Q: What are the target and the starting design?

A: The target is listed as collagen alpha-1(XVI) chain from Actinomycetota, possibly a single domain of it, and the binder is a nanobody.

Target: MAYVKKTNLRGPQGPAGPTPSLKDVFLQAHPVGSIYLTTESANPGTIYGGTWQTMPSLGPYTWLRTA

Starting nanobody: DVQLVESGGGLVQAGGSLRVSCAASGRTSDIFVMGWFRQAPGKEREFVAAIIWSGGNTYYADSVKGRFTISRDSAKNTVYLQMNSLKPEDTAVYYCAAYVPTGGGRVFGGLYPSYWGQGTQVTVSS

Backbone model:
């Protein structure tokens, strides 16, 4: 089963309801347990939300979402 | 092409201990990280613990730190979750997960578990 962003079709063109924020989209794409690589030392949680831990043994800027 | 089979779940009294196991088979050389997740009825799946397969470094959700220990036996391709000081809120189906990078890995992308076990029920009674 392919994951297609079909949820954007529920009100894509000028919806009356709320549009998902950039933070909402990012966290939906990176569920708890995700490993994410940044290009900088900034914690993804400060930008997008969620709880993240560094994984230094996998290199700098590697993060695990724990919540 | 990685198969994961959990075992060891059951009923245990609050304050007790239980160890669950997950045996991996198939293309196990591709496994990068192994993890445990859990899901209680009516709740979203949550992260519990992870272990980096080659180096053995471990990571835990705050809710289980100091009580749960993830470990591995690389010779048996098996990961364990030792659960101590169990609480009723630890009641859930526990899932084993394998992180397998497809096609050589990503530099700036994300990695999420590619393979999941069927789950094993852990019930903690008061």
């Amino acid at each position: 089963m392919a994951y297609v962003k079909k949820t954007n079709l529920r009100g894509p063109q000028g919806p009356a309801g709320p549009t998902p924020s950039l933070k909402d989209v990012f966290l939906q794409a990176h569920p708890v347990g995700s490993i994410y690589l940044t290009t900088e030392s900034a914690n993804p949680g400060t930008i997008y939300g969620g709880t993240w831990q560094t994984m230094p043994s996998l290199g700098p800027y590697t993060w695990l979402r724990t919540a | 092409d990685v198969q994961l089979v959990e075992s060891g779940g059951g009923l245990v009294q609050a304050g007790g201990s239980l160890r669950v196991s997950c045996a991996a088979s198939g293309r196990t050389s591709d496994i990068f990280v192994m993890g445990w997740f859990r899901q209680a009825p009516g709740k979203e799946r949550e992260f519990v613990a992870a272990i980096i397969w080659s180096g053995g470094n471990t990571y835990y959700a705050d809710s289980v730190k100091g009580r749960f220990t993830i470990s591995r036996d690389s010779a048996k391709n098996t990961v364990y979750l030792q659960m101590n000081s169990l609480k009723p809120e630890d009641t859930a189906v526990y899932y084993c997960a394998a992180y397998v990078p497809t096609g050589g890995g990503r530099v700036f992308g994300g990695l999420y578990p590619s393979y999941w076990g069927q789950g094993t029920q852990v019930t903690v009674s008061s």

Residues are numbered sequentially along each chain, not by an antibody scheme. All structures and changes in binding here are computed, and none is measured.

Q: How does the nanobody sit?

A: Its CDR3 lies along the target's Pro31 to Ile35, pairing backbones through Leu111 and reaching out to target Thr39. CDR2 covers target Met55, Ser57, Leu58 and Leu64, while Phe32 of CDR1 also touches Leu58. From the framework, Phe37 meets target Gly33, Phe47 rests on target Val32, Gly33, Leu64 and Thr66, and the Tyr60 backbone hydrogen-bonds to target Gln53.

Q: The first round mutates the binder's Asn57 to Arg. Asn57 hydrogen-bonds to target Ser57. What happens?

A: The modelled interaction gets weaker. Arginine only grazes Ser57, and although binder Leu111 gains packing on target Ile35, the long side chain probably cannot replace that short-range hydrogen bond. The starting design remains the current lead.

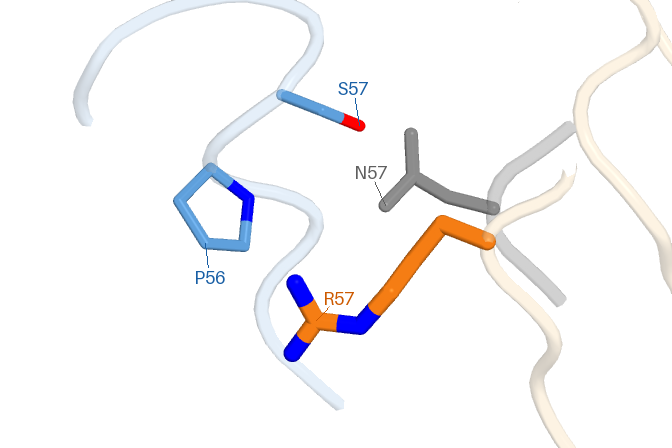
Asn57 to Arg beside target Pro56 and Ser57, with the old side chain gray, the new one orange and target residues blue. The close-ups each come from a single predicted structure, whose polar contacts are dashed; the discussion ignores those that don't recur across predictions.

Q: Next come Tyr99 to Phe and Phe108 to Trp, both in CDR3. Tyr99 hydrogen-bonds to the target's Gly33 backbone and packs on Gly33 and Ile35; Phe108 lies against target Thr39.

A: The pair ranks far worse, and the prediction finds no reliable arrangement for the complex. A lost hydroxyl or a larger ring could be responsible; this round cannot separate them.

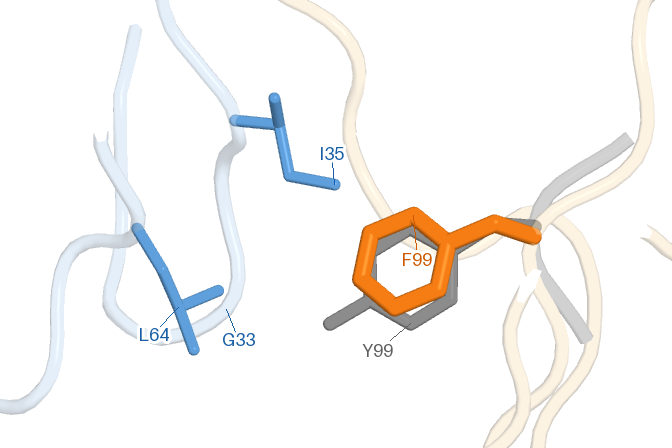
Tyr99 to Phe with target Gly33, Ile35 and Leu64.

Q: What about Val107 to Tyr, where the valine just brushes target Leu37?

A: It is predicted to be tolerated, with no real gain, and is not kept. Tyrosine also only brushes Leu37, while binder Leu111 picks up packing on target Ile35. The ring seems to find little to hold.

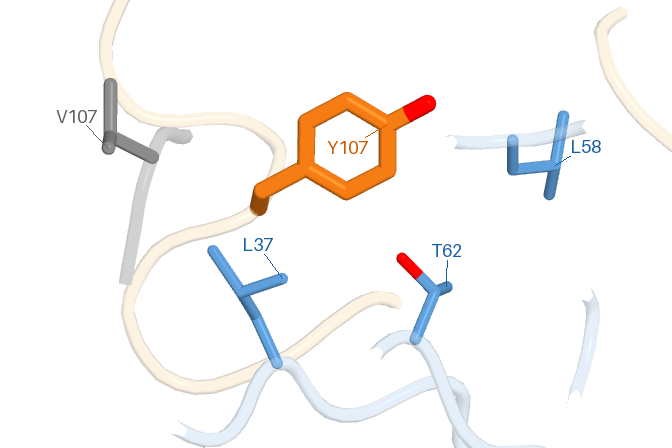
Val107 to Tyr near target Leu37, Leu58 and Thr62, with the old binder overlaid on the new pose.

Q: And Tyr59 to Phe with Tyr112 to Arg? Tyr59 covers target Met55 and Leu64, and Tyr112 rests on target Pro31 and Ser34.

A: Together they come out far behind in the prediction, with no trustworthy pose. Two packing residues change at once, so neither can be singled out.

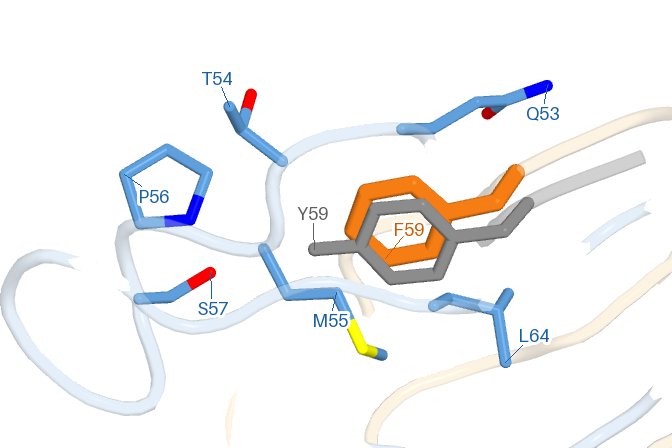
Tyr59 to Phe with target Gln53 through Ser57 and Leu64.

Q: Suppose the only mutation is Tyr59 to Trp, over the same target Met55 and Leu64.

A: That ranks worse. Tryptophan keeps both contacts and adds a hydrogen bond to the target's Thr54 backbone, but binder Ile52 loses its packing on Met55. The bigger ring may disturb its neighbour's fit, costing more than the new bond returns.

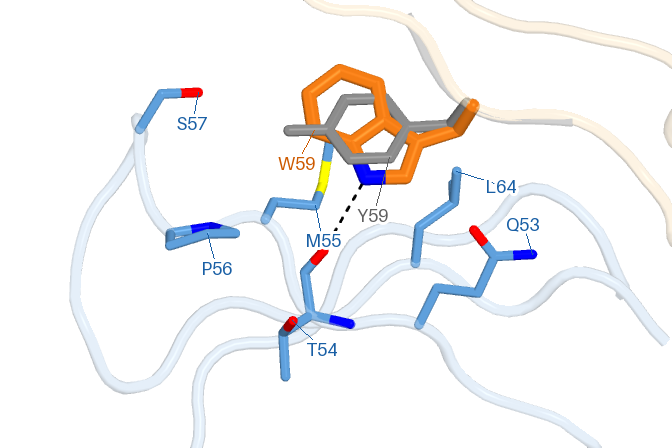
Tyr59 to Trp with target Gln53 through Ser57 and Leu64.

Q: How does Tyr99 to Phe fare alone, at the contact with target Gly33 and Ile35?

A: It is predicted to be severely damaging, and the binder has no well-defined placement. Only the hydroxyl is removed, which suggests that its hydrogen bond to the Gly33 backbone anchors the interface. This mutation could account for the earlier result with Trp108 by itself.

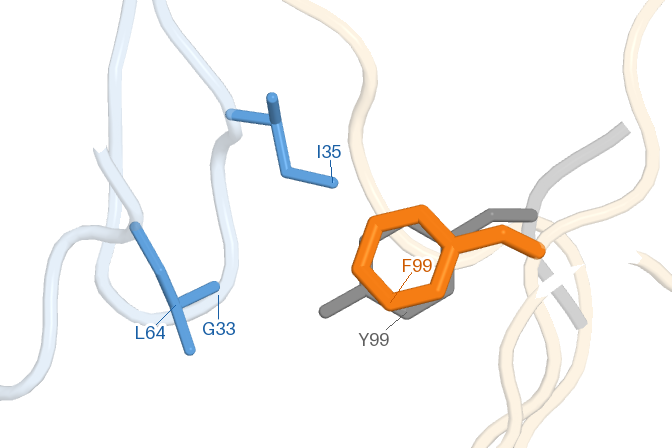
Tyr99 to Phe alongside target Gly33, Ile35 and Leu64.

Q: Now Tyr59 to Leu, replacing the ring on target Met55 and Leu64?

A: The modelled interaction gets much weaker, and the pose becomes uncertain. Leucine is hydrophobic but shorter and branched. Taken with tryptophan, this suggests that the patch needs a particular size and shape of side chain.

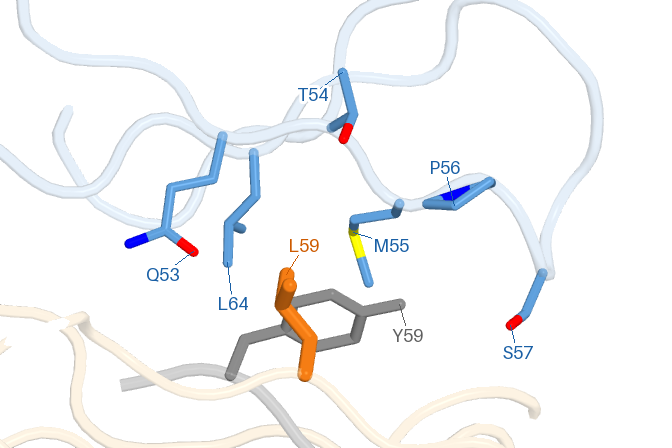
Tyr59 to Leu with target Gln53 through Ser57 and Leu64.

Q: What does Phe108 to Ser do, at the contact with target Thr39?

A: It comes out ahead in the prediction and becomes the current lead. The Thr39 contact goes, and the backbone of Ser108 hydrogen-bonds to target His30. Shedding the bulky ring may let the loop settle more comfortably.

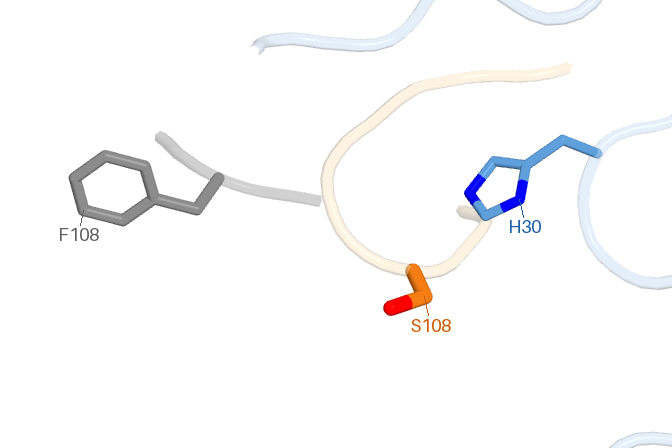
Phe108 to Ser near target His30, with the old binder overlaid on the new pose.

Q: From there, Ser108 to Arg, at the residue whose backbone bonds to target His30?

A: The ranking is essentially unchanged, and serine stays. Arginine makes no consistent contact with the target, so the His30 bond looks dispensable. The earlier gain probably owes more to removing phenylalanine.

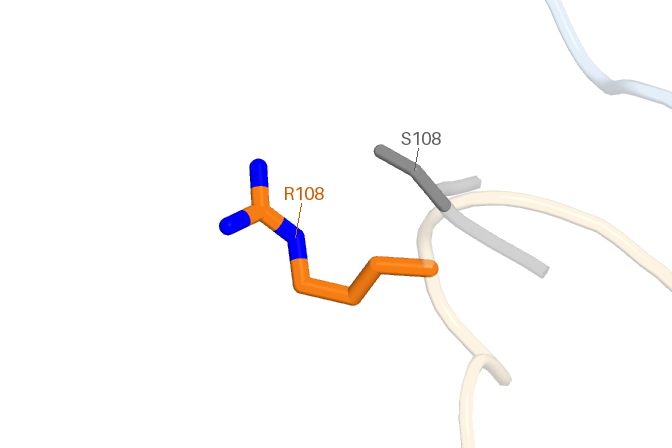
Ser108 to Arg, with the old binder overlaid on the new pose and no target residue near enough to draw.

Q: The next round pairs Ile52 to Val with Tyr59 to Arg. Ile52 touches target Met55 and Leu58, and Tyr59 touches target Met55 and Leu64.

A: This ranks far worse, without a dependable model of the complex. Shortening one side chain and putting a charge on the other plausibly spoils the cover over Met55, though their shares are unknown.

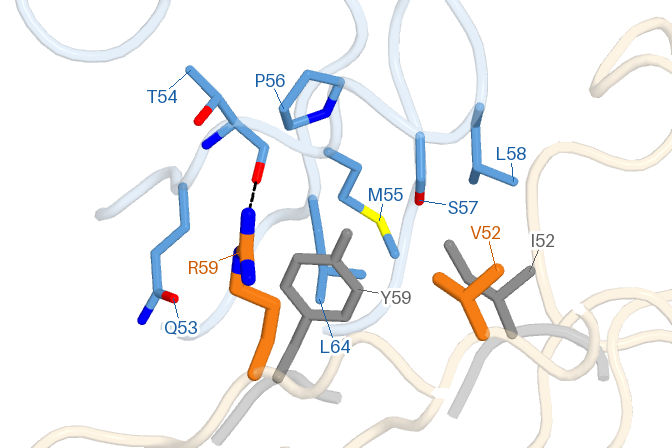
Ile52 to Val and Tyr59 to Arg with target Gln53 through Leu58 and Leu64.

Q: What about Tyr112 to Thr? In the current lead, that tyrosine lies on target Pro31, Gly33 and Ser34.

A: The mutation is predicted to be tolerated, but is not carried forward. Threonine still contacts Pro31 and Ser34, and binder Phe37 gains packing on target Val32. An aromatic ring appears unnecessary here.

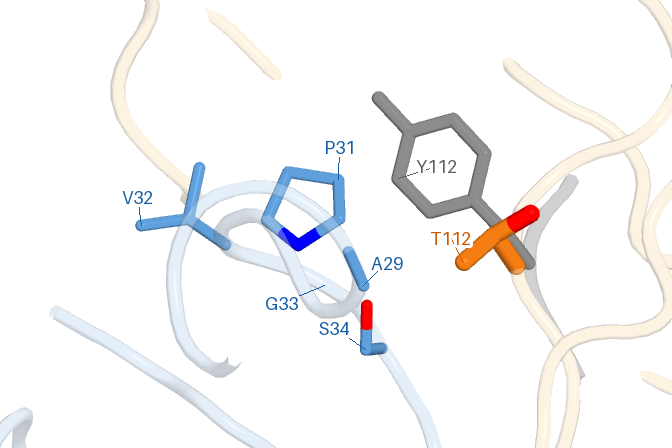
Tyr112 to Thr with target Ala29 and Pro31 through Ser34.

Q: And Gly110 to Ala, where glycine skims target Ile35 and Tyr36?

A: It comes out level in the prediction, so glycine stays. Alanine lightly touches the same residues and target His30. There seems to be room for a methyl group, but little reward.

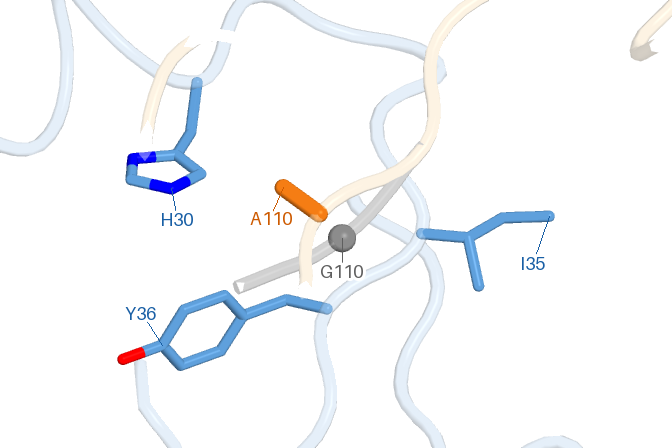
Gly110 to Ala with target His30, Ile35 and Tyr36.

Q: Then Tyr99 to Asn with Val107 to Ala? Tyr99 holds target Gly33 and Ile35, while Val107 now has no stable target contact.

A: The modelled interaction is far weaker, and no convincing pose emerges. Position 99 is the likelier cause, though it is not isolated here: asparagine can donate a hydrogen bond, but lacks tyrosine's reach and packing surface.

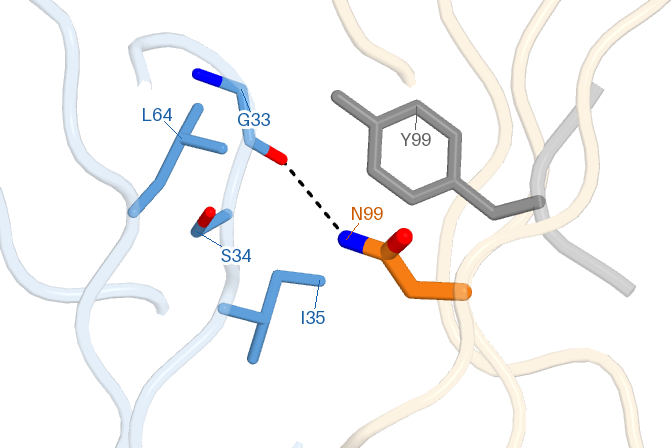
Tyr99 to Asn with target Gly33, Ser34, Ile35 and Leu64.

Q: How does Tyr59 to Leu, over target Met55 and Leu64, fare with Ser108 in place?

A: Again it comes out far behind in the prediction, with the binder's position unresolved. The CDR3 mutation apparently cannot compensate for losing this ring.

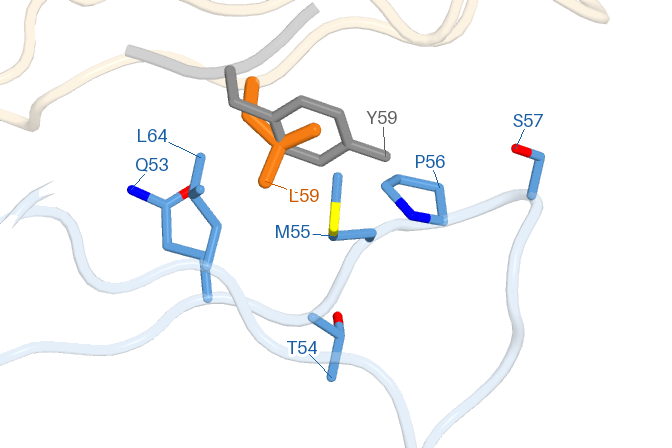
Tyr59 to Leu beside target Gln53 through Ser57 and Leu64.

Q: What about Gly55 to Asp with Gly110 to Thr? The binder's Gly55 has no lasting target contact, and Gly110 skims target Ile35 and Tyr36.

A: The pair ranks about the same as the current lead and is not kept. Asp55 hydrogen-bonds to target Ser57, and Thr110 both bonds to and packs against target His30. These added contacts do not explain the flat result; burying polar groups may offset their benefit.

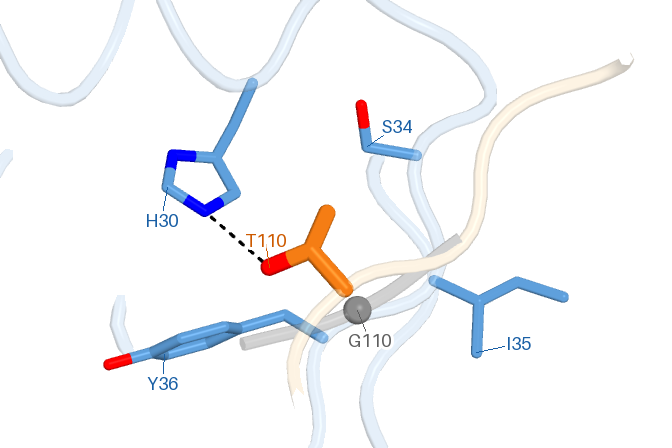
Gly110 to Thr with target His30, Ser34, Ile35 and Tyr36.

Q: And Gly55 to Asp with Tyr112 to Gln, changing that free glycine and the ring on target Pro31, Gly33 and Ser34?

A: The modelled interaction gets stronger, making this the current lead. Asp55 hydrogen-bonds to target Ser57, while binder Asn57 loses its own bond there. Gln112 still packs on Pro31 and Ser34 and adds a hydrogen bond to the target's Ala29 backbone, and binder Phe37 gains contact with target Val32. Glutamine's reach and polar tip may suit this spot, but neither mutation appears alone, so the credit belongs to the pair.

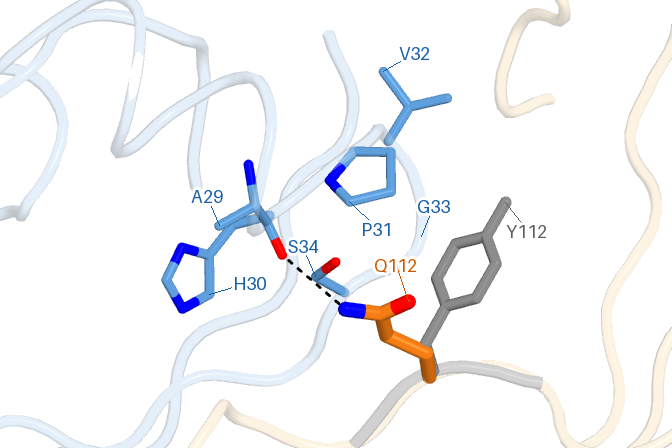
Tyr112 to Gln with target Ala29 through Ser34.

Q: Which design is best overall?

A: The one carrying Gly55 to Asp, Phe108 to Ser and Tyr112 to Gln. It ranks far better than the start, with moderate confidence in its predicted interface.

Final nanobody: DVQLVESGGGLVQAGGSLRVSCAASGRTSDIFVMGWFRQAPGKEREFVAAIIWSDGNTYYADSVKGRFTISRDSAKNTVYLQMNSLKPEDTAVYYCAAYVPTGGGRVSGGLQPSYWGQGTQVTVSS

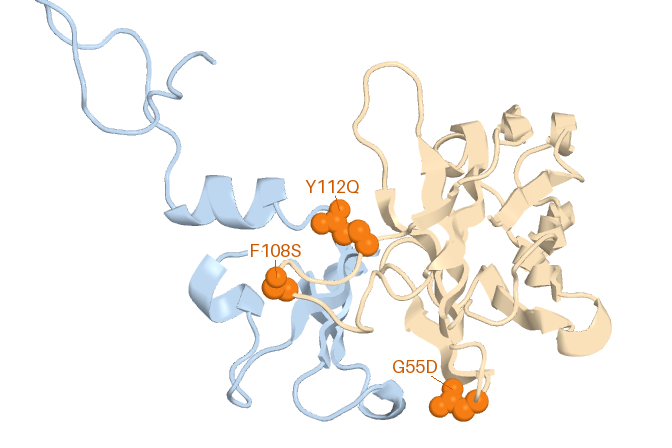
The whole final complex, with the target pale blue, the binder pale orange and side chains that differ from the start as orange spheres.

Q: What does this target want from a binder?

A: The predictions favor two anchors: Tyr99, with its hydroxyl on the target's Gly33 backbone and its ring against Ile35, and Tyr59, covering target Met55 and Leu64. Around them, the best design retains hydrophobic packing from Phe32, Phe37, Phe47 and Ile52, and backbone hydrogen bonds from Tyr60 and Leu111, although none of these is varied alone.

Near the edges, the predictions favor polar side chains: a short hydrogen-bonding partner for target Ser57, serine or arginine over phenylalanine at binder position 108, and Gln112 reaching the target's Ala29 backbone, in combination with Asp55. Binder positions 107 and 110 accept some change but offer no evident gain.

They argue against removing the Tyr99 hydroxyl, swapping Tyr59 for leucine or tryptophan, and putting arginine at binder position 57. An extra hydrogen bond does not guarantee stronger predicted binding, particularly if existing packing is lost.